# Binder design review: pertussis toxin subunit 5

Target, pertussis toxin subunit 5: GLPTHLYKNFTVQELALKLKGKNQEFCLTAFMSGRSLVRACLSDAGHEHDTWFDTMLGFAISAYALKSRIALTVEDSPYPGTPGDLLELQICPLNGYCE

Starting binder: MTRARLREGLDRERLLELIEAFRAAGIKRVEVEISDGSYTIRPSDDDRYAVVIDLETGTIEERPVDED

The two are predicted to dock like this:
Amino acid sequence: GLPTHLYKNFTVQELALKLKGKNQEFCLTAFMSGRSLVRACLSDAGHEHDTWFDTMLGFAISAYALKSRIALTVEDSPYPGTPGDLLELQICPLNGYCE
Amino acid sequence: MTRARLREGLDRERLLELIEAFRAAGIKRVEVEISDGSYTIRPSDDDRYAVVIDLETGTIEERPVDED
């Protein structure tokens, strides 16, 4: 498959949620000083009947609201400039860093 | 029968749920963009209250935003 990357200690700079009919997608832009921005999205396609999308969205909303550091795992898109696929998202300890 | 055939392009109840989730998390303002049958919701870092979108009446109140 496409490469995956773990980005630690970024913050959520932008967050957008798109609703179209019954389809949902959210995208975030992760920032860390001195690093390129990381853009990643998660769609509820293939997960329409489980809690994965809502759980990940809840974490993203909380991280944005608290200005918390996060760790995220992103699978590359096949096209440059296109956001990757968000595979994992963790909120780092309050006032601390992910290891 | 699938519910997808009853009303397409709009899930107002889900939009209200998401606005409440933002509010419960302490976000004081969201901007909503409506384009081509979709809604895009973006939280704002502004420390001002945003107008609440009332979808219970079957209408969506549009607010001027900087970008669609």

All structures and binding outcomes here were computed, with no measurements behind them.

## Helix 2 and the end of strand 2

The first design combined R14Y, I41V and S44I. Binder Arg14, on helix 2, had contacted target Leu19, Gln24 and Asp54. On binder strand 2, Ile41 had paired with target Leu17, and Ser44 had grazed target Tyr64. Under these substitutions, the predicted interface became weaker. No reliable pose emerged to show why.

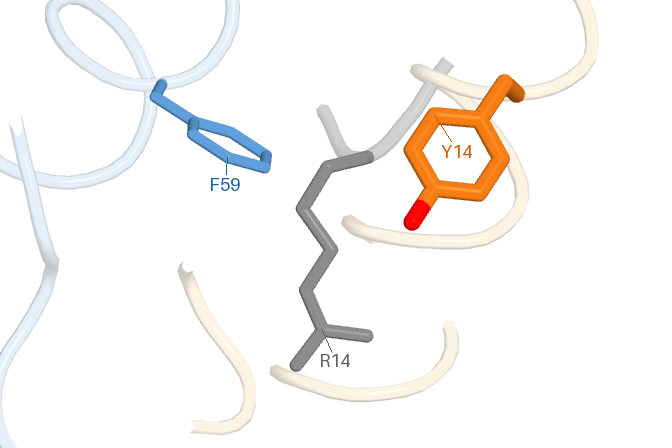
R14Y near target Phe59, with the old binder overlaid on the new pose, the old side chain gray, the new one orange and the target blue. Only one of the repeated predictions is pictured each time, with dashes for its possible hydrogen bonds; the discussion ignores those that don't recur across predictions.

Next came A4Q, R42M, P43I and D45M. Binder Ala4 had made no lasting contact, while Arg42 had touched target Ala16, Pro43 target Leu15 and Tyr64, and Asp45 target Lys67. If tested, this design was expected to trail the starting binder. Its placement was uncertain, though crowding at position 43 or loss of the Asp45 salt bridge may have contributed.

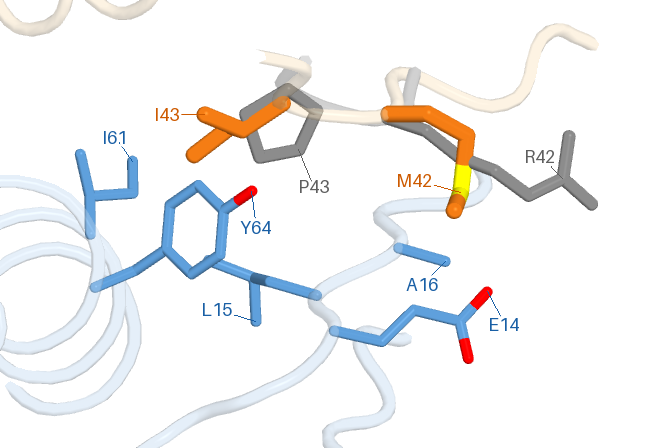
P43I and R42M with target Glu14, Leu15, Ala16 and Tyr64.

R14H alone replaced the arginine that had hydrogen-bonded to target Gln24 and formed a salt bridge with target Asp54. It seemed to hurt predicted binding. Again there was no dependable pose, suggesting that rings fitted poorly here.

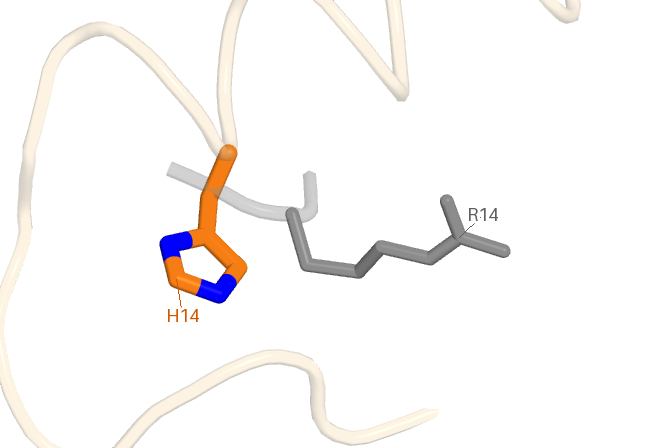
R14H, with the old binder overlaid on the new pose.

A21R lengthened a helix 2 residue that had only brushed target Ile61. Predicted binding was higher, and this became the working design. Binder Arg21 formed a salt bridge with target Asp54 and hydrogen-bonded to its backbone. Its length and positive charge probably recruited a partner beyond alanine's reach.

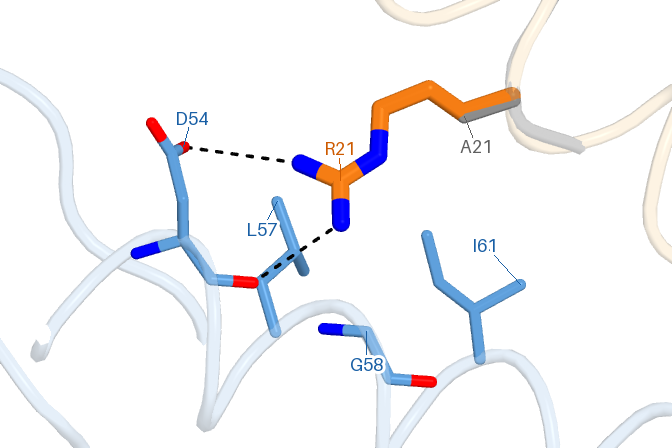
A21R with target Asp54, Leu57 and Ile61.

## The paired strands and neighbouring leucines

L18A, S35P and I41L followed. Binder Leu18 had rested against target Leu17 and Leu19, Ile41 had paired with target Leu17, and Ser35 had no regular partner. The modelled interface probably became weaker. Binder Leu41 kept the pairing, but Ala18 scarcely reached the target and Arg14 lost contacts. No single cause could be separated out.

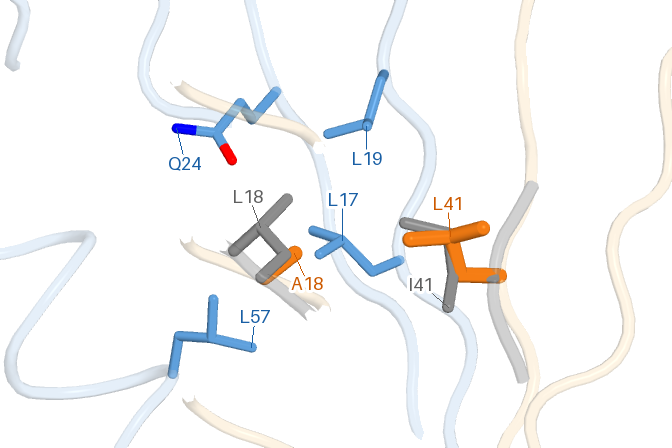
I41L and L18A with target Leu17 and Leu19.

T40L changed a strand 2 residue lying lightly against target Ala16, Leu17 and Lys18. In a test, it was expected to fall behind the working design. Leucine made the same faint contacts, while binder Pro43 lost its backbone hydrogen bond to target Tyr64. Threonine, which branches close to the backbone, may have supported the strand better.

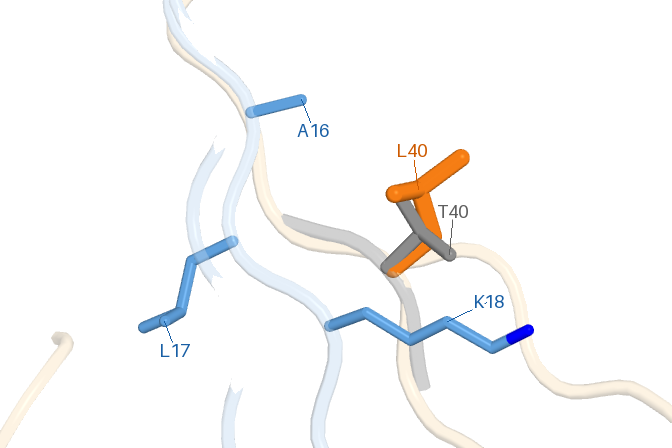
T40L with target Ala16, Leu17 and Lys18.

Another design combined L18F, R21A, S38V and P43A. Binder Leu18 had touched target Leu17 and Leu19, Arg21 target Asp54, Ser38 target Lys18 and Lys20, and Pro43 target Leu15 and Tyr64. The set appeared to harm predicted binding. Binder Phe18 reached target Leu57 and Ala43 paired with target Leu15, but the salt bridges to target Asp54 disappeared, plausibly outweighing those gains.

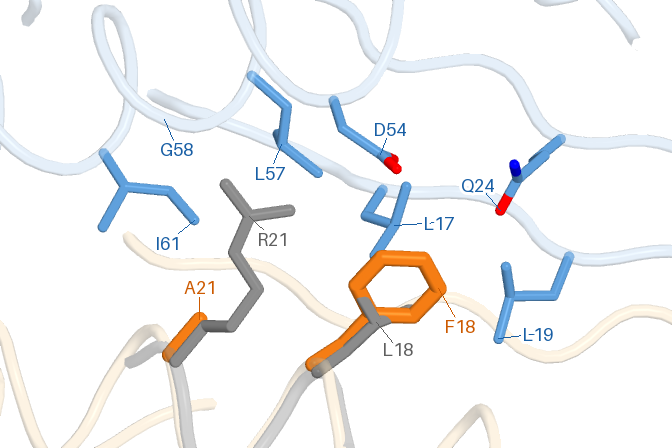
L18F and R21A with target Leu17, Leu19, Asp54 and Leu57.

P43A was then tried with I27V, S38E and R42W. Besides the same Ser38 and Pro43 contacts, this involved binder Ile27, against target Tyr64 and Ala65, and binder Arg42, against target Ala16. Computed binding was higher, and all four substitutions were carried forward. Binder Val27 kept its predecessor's contacts, Glu38 lay against target Lys20, and Trp42 covered target Glu14 and Ala16. Binder Ala43 made a backbone hydrogen bond with target Leu15. Alanine has the amide hydrogen that proline lacks, so longer strand pairing may have helped, although its share was not isolated.

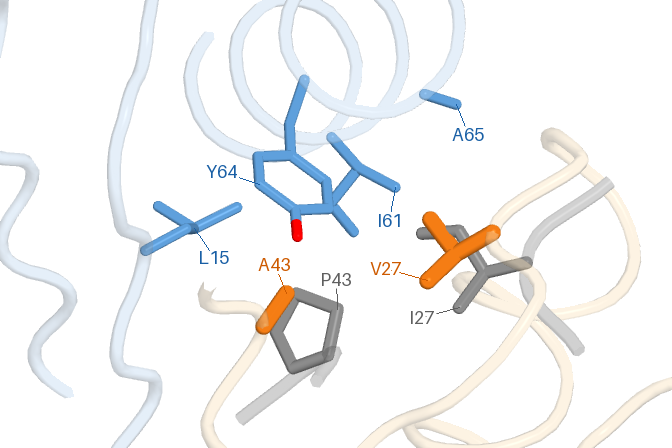
P43A and I27V with target Leu15, Tyr64 and Ala65.

## Helix 2 and its flanking loops

R3D, R14V and L16N came next. Of the original binder residues, only Arg14 had engaged the target, at Leu19 and Gln24. The predicted interface became stronger, making this the working design. Binder Val14 kept the contact with target Leu19, Leu18 gained one with target Gln24, and Asp3 and Asn16 made none consistently. Arginine was apparently dispensable here, but the contacts did not explain the gain.

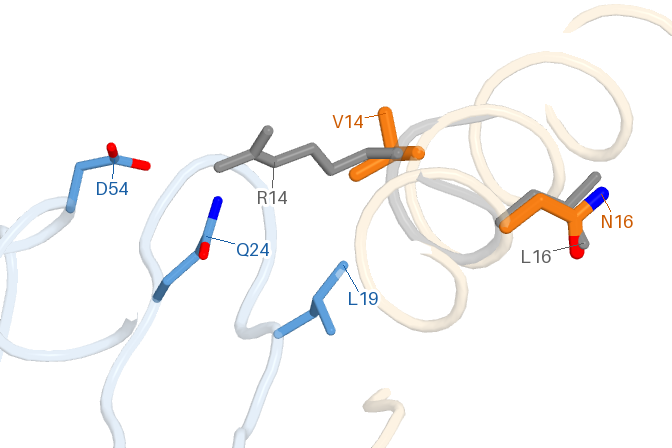
R14V and L16N with target Leu19, Gln24 and Asp54.

L10I, R12P and Y39V altered two binder residues without stable contacts, plus Tyr39, which had paired with and leaned against target Leu19. If tested, the design was expected to come out slightly ahead, and it was kept. Binder Val39 preserved both interactions, Ile10 skimmed target Leu19 and Gly21, and Pro12 had no partner. Some packing elsewhere was lost, so the small gain may have reflected valine's preference for strands.

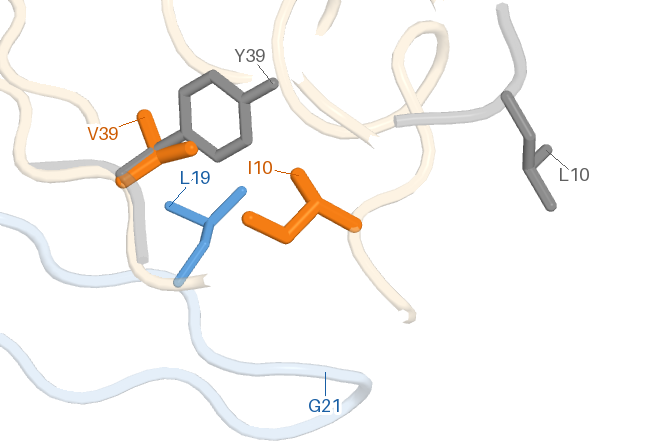
Y39V and L10I with target Leu19 and Gly21.

R21V, G26I and E38W followed. Binder Arg21 had held target Asp54 and Leu57, Gly26 had grazed target Ala65, and Glu38 had lain loosely along target Lys18 to Lys20. The combination seemed to hurt predicted binding severely. The binder adopted a different pose, with its Ile26 against target Leu17 and Leu57 and its Val21 and Trp38 disengaged. Losing the arginine anchor or the flexible loop glycine could have caused the shift.

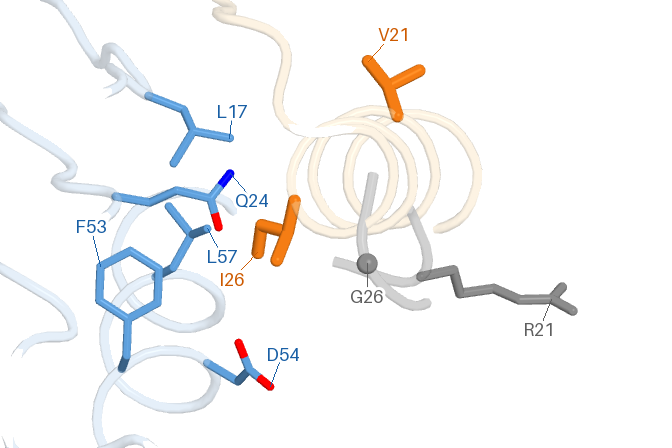
G26I and R21V with target Leu17, Gln24, Asp54 and Leu57, the old binder overlaid on the new pose.

The next design carried R7P, L15V and L18A. Binder Arg7 had no consistent partner, Leu15 had brushed target Leu19, and Leu18 had covered target Leu17 and Leu19. Predicted binding held about steady, and the working design was unchanged. Binder Ala18 gave up packing, but Val15 settled against target Leu19 and Glu38 formed a salt bridge with target Lys20, perhaps compensating.

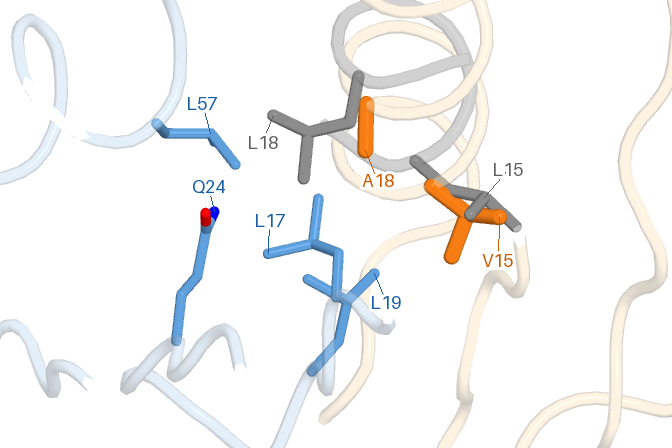
L18A and L15V with target Leu17 and Leu19.

## Strand 2 and the hydrophobic patch

G9L, T40Y and W42H came together. Binder Gly9 had no settled contact, Thr40 had met target Lys18, and Trp42 had covered target Glu14 and Ala16. The modelled interface became weaker. Binder Tyr40 touched target Leu17 and Lys18, and His42 hydrogen-bonded to target Glu14, but binder Phe22 and Ile41 lost their packing against target Leu17. That loosening may have outweighed the new contacts.

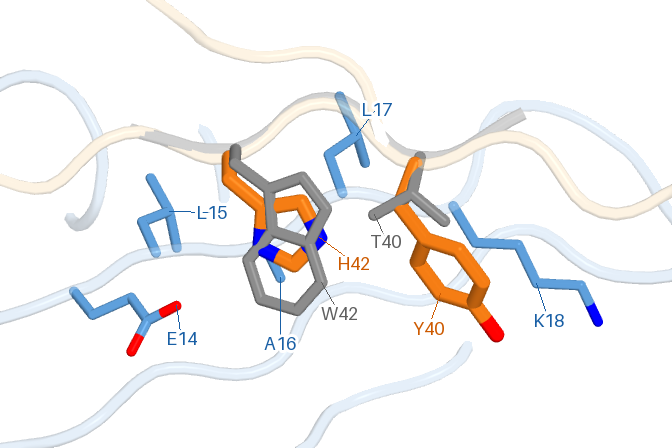
W42H and T40Y with target Glu14, Ala16, Leu17 and Lys18.

G37Y, T40D and A43M replaced binder Gly37, near target Leu19 to Gly21; Thr40, against target Lys18; and Ala43, contacting target Leu15 and Tyr64. If tested, this design was expected to fall far behind the working design. Binder Tyr37 added little, and Asp40 hardly reached target Lys18 despite their opposite charges. Binder Met43 pressed against target Leu15, while Phe22 lost target Leu15 and Leu17. Crowding by methionine and aspartate's poor fit in strands were both plausible causes.

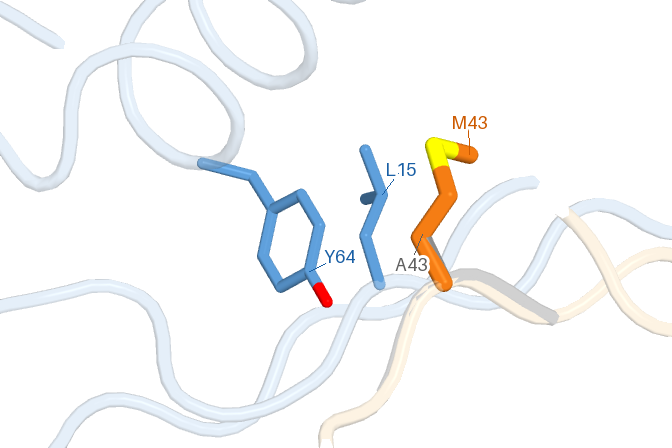
A43M with target Leu15 and Tyr64.

F22M, I41M and R48H replaced binder Phe22, nestled among target Leu15, Leu17 and Ile61; Ile41, against target Leu17; and Arg48, salt-bridged to target Glu14. They appeared to damage predicted binding greatly. Binder Met22 lost target Leu15, Met41 kept only backbone pairing, and His48 offered a hydrogen bond in place of the salt bridge. Flexible methionines may have filled the patch less snugly, though none of these effects was isolated.

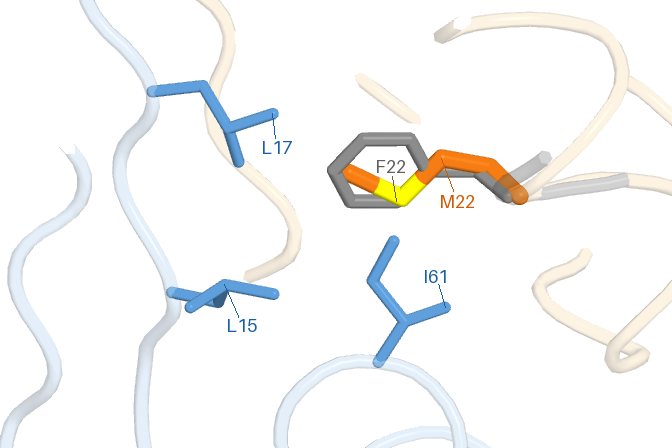
F22M with target Leu15, Leu17 and Ile61.

## The interface as a whole

The best design carried R3D, L10I, R12P, R14V, L16N, A21R, I27V, S38E, Y39V, R42W and P43A. It was predicted to bind far better than the starting binder, with moderate confidence in its interface.

Final binder: MTDARLREGIDPEVLNELIERFRAAGVKRVEVEISDGEVTIWASDDDRYAVVIDLETGTIEERPVDED

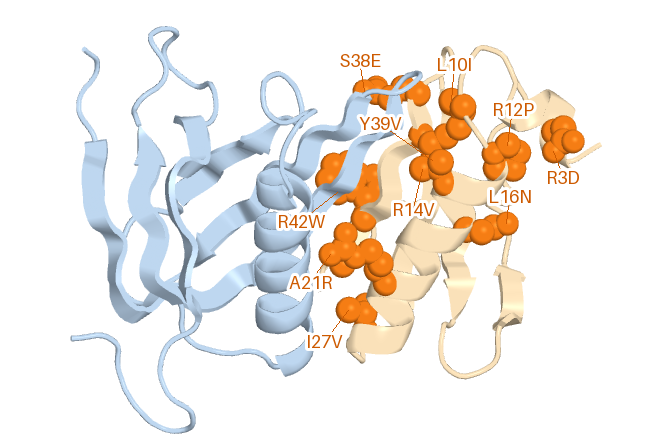
The final complex, with the target pale blue, the binder pale orange and side chains that differ from the start as orange spheres.

The predictions favored a binder strand whose Val39, Ile41 and Ala43 paired with target Leu19, Leu17 and Leu15. Beside it, they favored hydrophobic cover, with aromatic binder Phe22 over target Leu15, Leu17 and Ile61, and compact binder Val27 against target Tyr64 and Ala65. Binder Leu18 added packing but seemed more negotiable.

The clearest single preferences were binder Arg21, long and positive opposite target Asp54, and threonine over leucine at binder position 40. Binder Trp42 and Arg48 met target Glu14, and binder Asp45 met target Lys67, although their individual value remained uncertain.

The predictions argued against removing binder Arg21 or placing rings at position 14. On the evidence of combined substitutions only, they also disfavored bulky residues at binder positions 26 and 43, and methionine at 22 and 41.